Side-chain requirements for a nanobody directed against bacterial MsrA

The target was bacterial peptide methionine sulfoxide reductase MsrA, an enzyme that repairs oxidized methionine in proteins. Its modelled binding site was a largely helical surface, bordered by loops, that mixed nonpolar and charged side chains.

Target sequence: MAQKELIVGGGCFWCTEAVFELLRGVSDVESGYANGDVPNPDYRMICGGDTGYAEVIRITYDDEIIDLDTLFDVFFATHNPTTLNRQGADEGTQYRSCICYEDEGTLKAAKRAIERAQADYNDPIVTTLEPLRNYYPAEDYHQDYYRQNPMQGYCNAVIPPKIVKLIEKFSDKVT

Starting nanobody (VHH) sequence: DVQLVESGGGLVQPGGSLRLSCAASESIFSFSFMAWYRQGPGEQRELVAVIFNDENLYYADSVKGRFTISRDNAKNMVYLLMSNLRPEDTAVYYCNRLGYRPWGQGTQVTVSS

Residues were numbered sequentially along each chain, not by an antibody scheme. All structures and binding outcomes were predicted by computation, and none was measured experimentally. Each mutant was made from and compared with the baseline, meaning the best design at that point.

(1) F52I replaced a CDR2 phenylalanine that rested against target P160. The mutant scored below the baseline and was dropped. I52 touched target P160 and I163, while binder F33 exchanged target P160 for Y146. The branched side chain may have disturbed the way its neighbour sat on the helix.

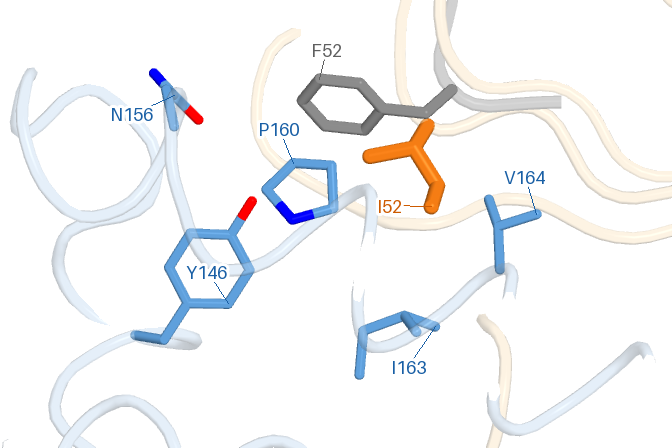
F52I is shown near target Y146, P160 and I163, with the old side chain in gray, the new one in orange and target residues in blue. Each close-up shows one of several predicted models, with close polar atoms joined by dashes; the text counts only contacts that most of the models share.

(2) Y58V shortened a CDR2 side chain that lay against target I167 and E168. The prediction was essentially unchanged, and tyrosine was retained. V58 kept both partners and added target V164, while binder L47 reached target I167 and binder N56 lost target P160. The new nonpolar contacts may have offset the missing ring.

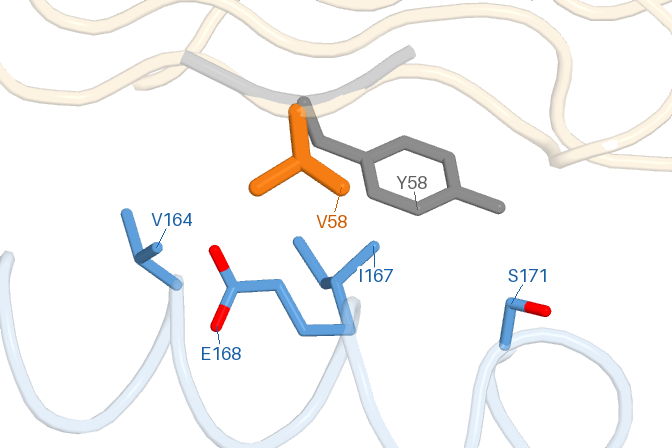
Y58V is shown with target V164, I167, E168 and S171.

(3) V50I added one carbon to a CDR2 residue in contact with target I167. The modelled interaction got weaker, so valine stayed. I50 only grazed I167, and the nanobody shifted. Despite new contacts elsewhere, binder F31 left target P150 and M151, and framework Y37 lost its hydrogen bond to the backbone of target T175. The original pose apparently had little spare room here.

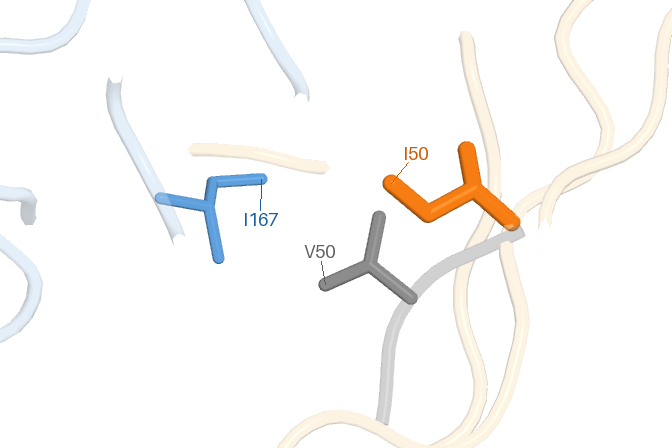
V50I is shown beside target I167.

(4) F31L exchanged the CDR1 ring that covered target P150 and M151 for an aliphatic side chain. By the model, this mutant was far less likely to bind, and it was discarded. It could not be placed reliably, so its contacts were unknown. Aromatic faces pair well with proline and methionine, and leucine may have been a poor substitute on this loop.

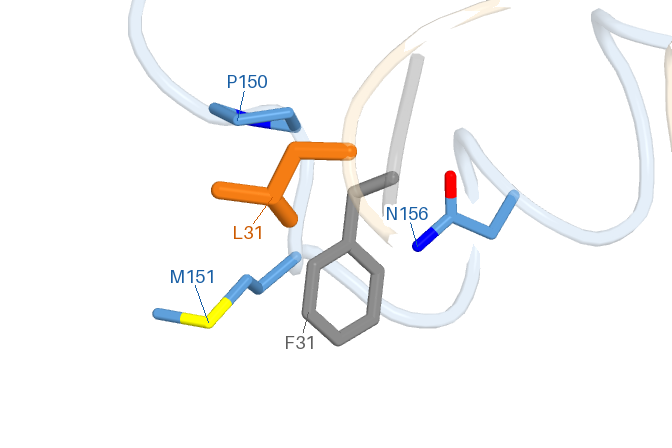
F31L is laid onto the baseline pose near target P150, M151 and N156.

(5) Y58D put an acid in place of the tyrosine that met target I167 and E168. It came out behind in the prediction and was not kept. D58 made only marginal contact with target V164, I167 and E168, although binder L47 gained I167. Unlike valine, aspartate offered little nonpolar surface, and E168 probably repelled its charge.

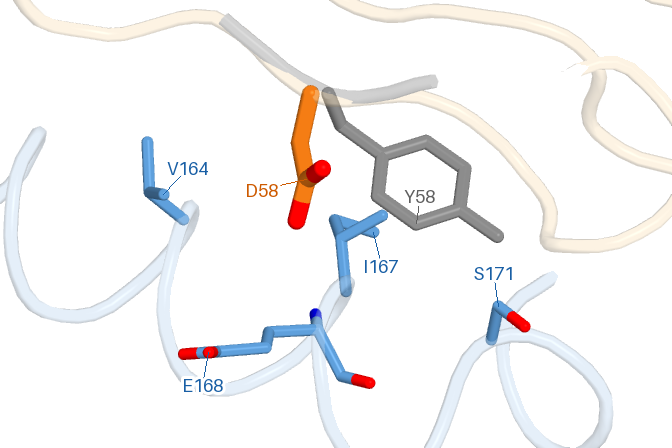
Y58D is shown with target V164, I167, E168 and S171.

(6) F33H introduced a smaller, polar ring where the CDR1 phenylalanine contacted target P160, I163 and V164. The mutant scored far below the baseline and was set aside. No dependable pose emerged. Histidine may have brought its nitrogens against this nonpolar patch without a partner to compensate for their burial.

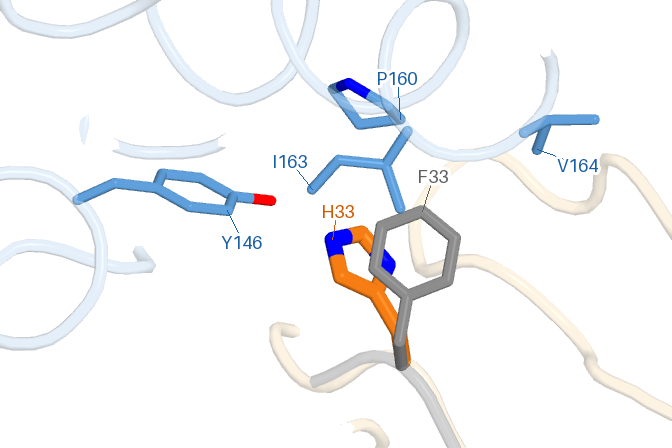
F33H is laid onto the baseline pose near target P160, I163 and V164.

(7) N56H enlarged a CDR2 residue that touched target P160 and V164. The modelled interaction became much weaker, and asparagine remained. The model settled on no clear arrangement, so contacts could not explain the loss. A ring may have been too bulky this close to the helix.

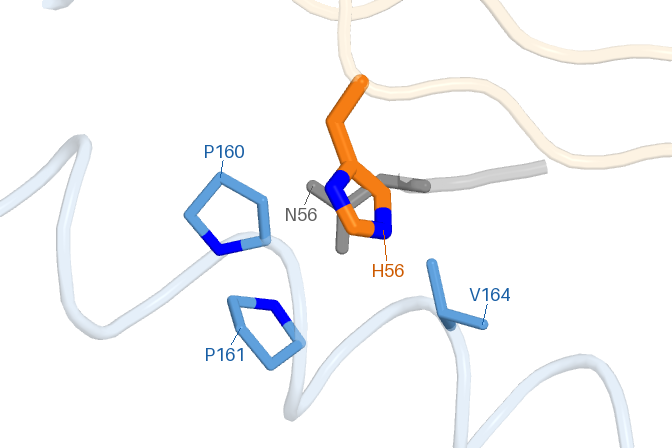
N56H is shown with target P160, P161 and V164.

(8) L98Y altered the CDR3 leucine that bridged target L22 and I167. This mutant fell far behind in the prediction and was rejected. Its placement on the target was uncertain. A long, rigid side chain ending in a hydroxyl plausibly did not fit the nonpolar space that leucine had occupied.

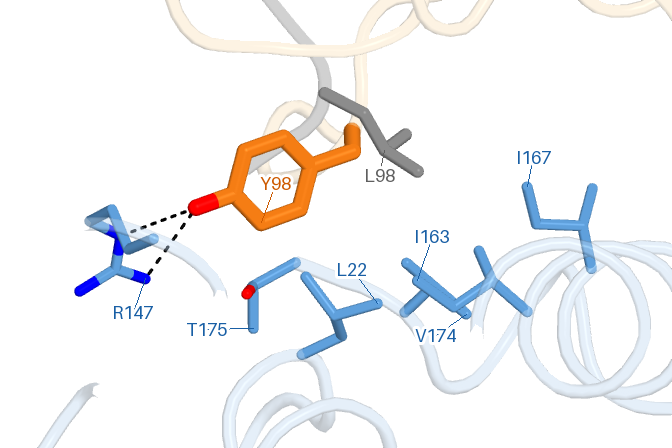
L98Y is shown among target L22, I163, I167, V174 and T175.

(9) F52R substituted a flexible cation for the ring on target P160. It scored about level with the baseline, which was left as it was. The nanobody moved, leaving R52 just brushing target P160 and V164, and binder F31 came away from the target loop. Framework Y37 and L47 now leaned on target T175 and V174, respectively, and binder R45 made a backbone hydrogen bond to target R24. The tie probably reflected compensation in a different pose more than any equivalence of the two side chains.

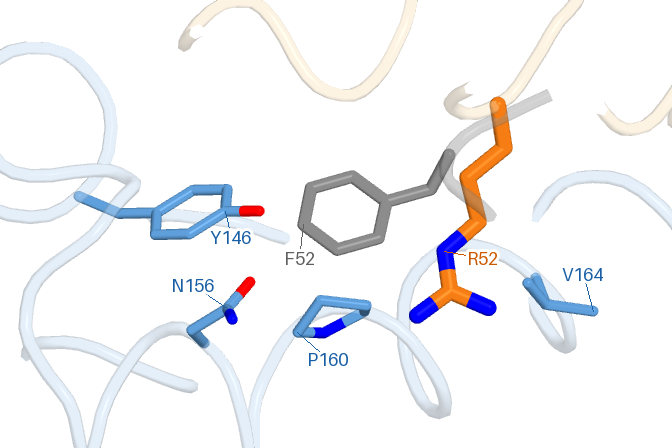
F52R is shown with target Y146, N156, P160 and V164.

(10) F33N placed a small amide where phenylalanine had met target P160, I163 and V164. The model rated the mutant much less likely to bind, and it was abandoned. There was no trustworthy pose to inspect. Asparagine presumably gave up nonpolar packing without gaining a polar partner.

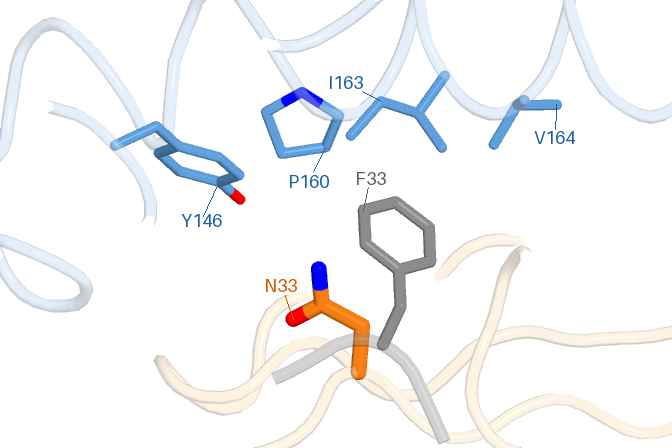
F33N is shown with target Y146, P160, I163 and V164.

(11) F33E replaced the same ring, on target P160, I163 and V164, with an acid. The modelled interaction held roughly steady, and the change was not adopted. E33 traded those contacts for a salt bridge with target R147. Binder F52 spread onto target I163 and V164, while binder V50 and N56 lost target I167 and V164, respectively. The charge pair and the wider reach of F52 seemed to balance the losses.

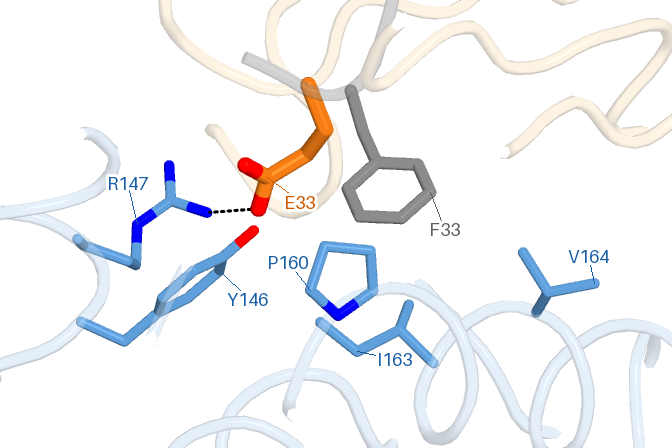
F33E is shown with target R147, P160, I163 and V164.

(12) F33D set a shorter acid in place of the phenylalanine facing target P160, I163 and V164. It came out far behind the baseline in the prediction and went no further. No convincing complex was obtained. One carbon shorter than glutamate, aspartate may have failed to reach target R147, leaving an unpaired charge beside a nonpolar surface.

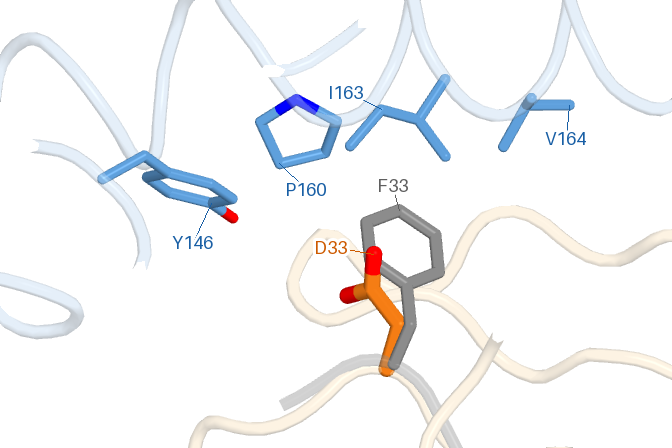
F33D is laid onto the baseline pose near target P160, I163 and V164.

(13) Y58W enlarged the aromatic residue lying on target I167 and E168. The mutant scored above the baseline and replaced it. W58 preserved both contacts and extended to target S171, although binder L98 lost target I167. The broader indole probably covered more of the helix than tyrosine or valine could, without the charge of aspartate.

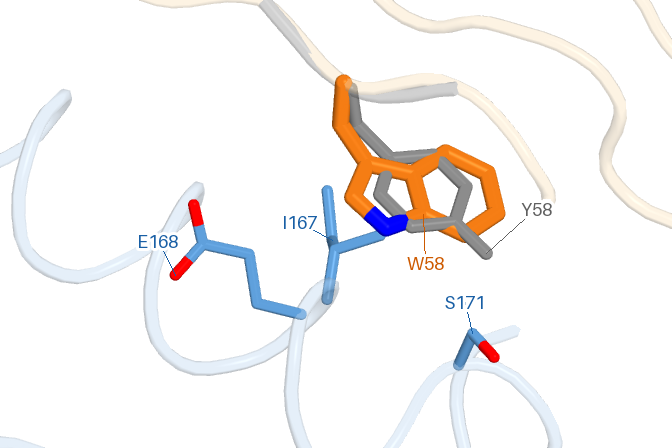
Y58W is shown with target I167, E168 and S171.

(14) F33L, made on the Y58W baseline, put an aliphatic residue where the ring contacted target P160, I163 and V164. The modelled interaction got stronger, and this change was also carried forward. L33 held P160 and I163 but released V164. Binder I28 gained target P150, and binder L98 recovered target I167. Leucine, still nonpolar but smaller, may have let the surrounding loops settle more closely.

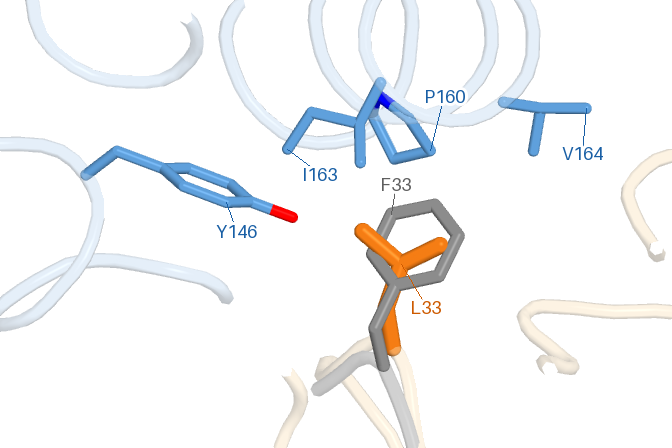
F33L is shown with target Y146, P160, I163 and V164.

(15) F52W, made on the F33L+Y58W baseline, expanded the ring that sat on target P160. By the model, binding became far less likely, so phenylalanine was kept. W52 still touched P160 and added target N156, so the contacts did not explain the decline. The indole's bulk may have strained the fit.

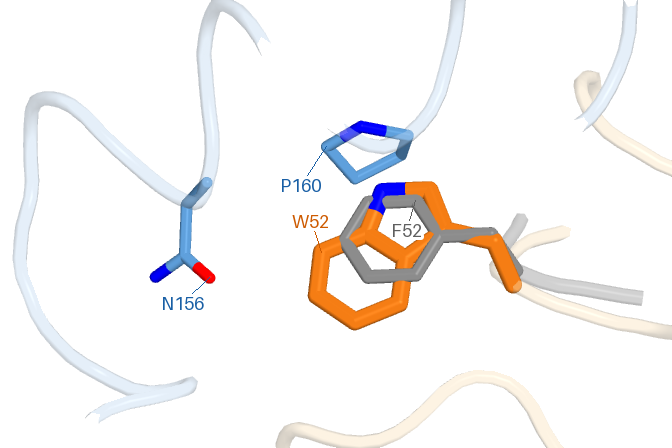
F52W is shown beside target N156 and P160.

The best design overall was F33L+Y58W. It came out ahead of the starting nanobody in the prediction, and its interface was modelled with moderate confidence.

Final sequence: DVQLVESGGGLVQPGGSLRLSCAASESIFSFSLMAWYRQGPGEQRELVAVIFNDENLWYADSVKGRFTISRDNAKNMVYLLMSNLRPEDTAVYYCNRLGYRPWGQGTQVTVSS

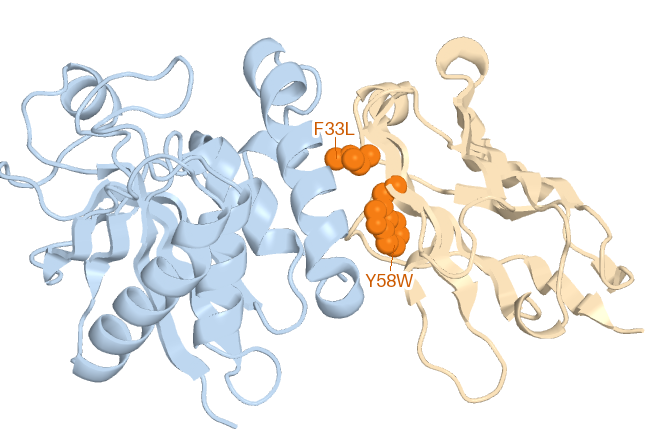
The whole final complex is shown with the target in pale blue, the binder in pale orange and the side chains changed by F33L+Y58W as orange spheres.

Taken together, the predictions favored closely fitted nonpolar side chains along the target's helical surface from P160 to S171. In the binder, this meant leucine at 33 against target P160 and I163, phenylalanine at 52 on P160, valine at 50 on I167, and a broad tryptophan at 58 across I167, E168 and S171. They also favored keeping the binder's aromatic F31 on target P150 and M151, aliphatic L98 between target L22 and I167, and small N56, which ended beside target P161. Binder I28, Y37 and Y100 completed the interface at the target's P150 and M151 loop, T175 backbone and R147, respectively, but were never varied.

The predictions disfavored the larger side chains I50, W52, H56 and Y98 in the binder, as well as leucine at 31, isoleucine at 52 and aspartate at 58. Polar residues at 33 fared very poorly, except for glutamate, which reached target R147 and only broke even. Among the changes tried, added bulk improved predicted binding only at position 58.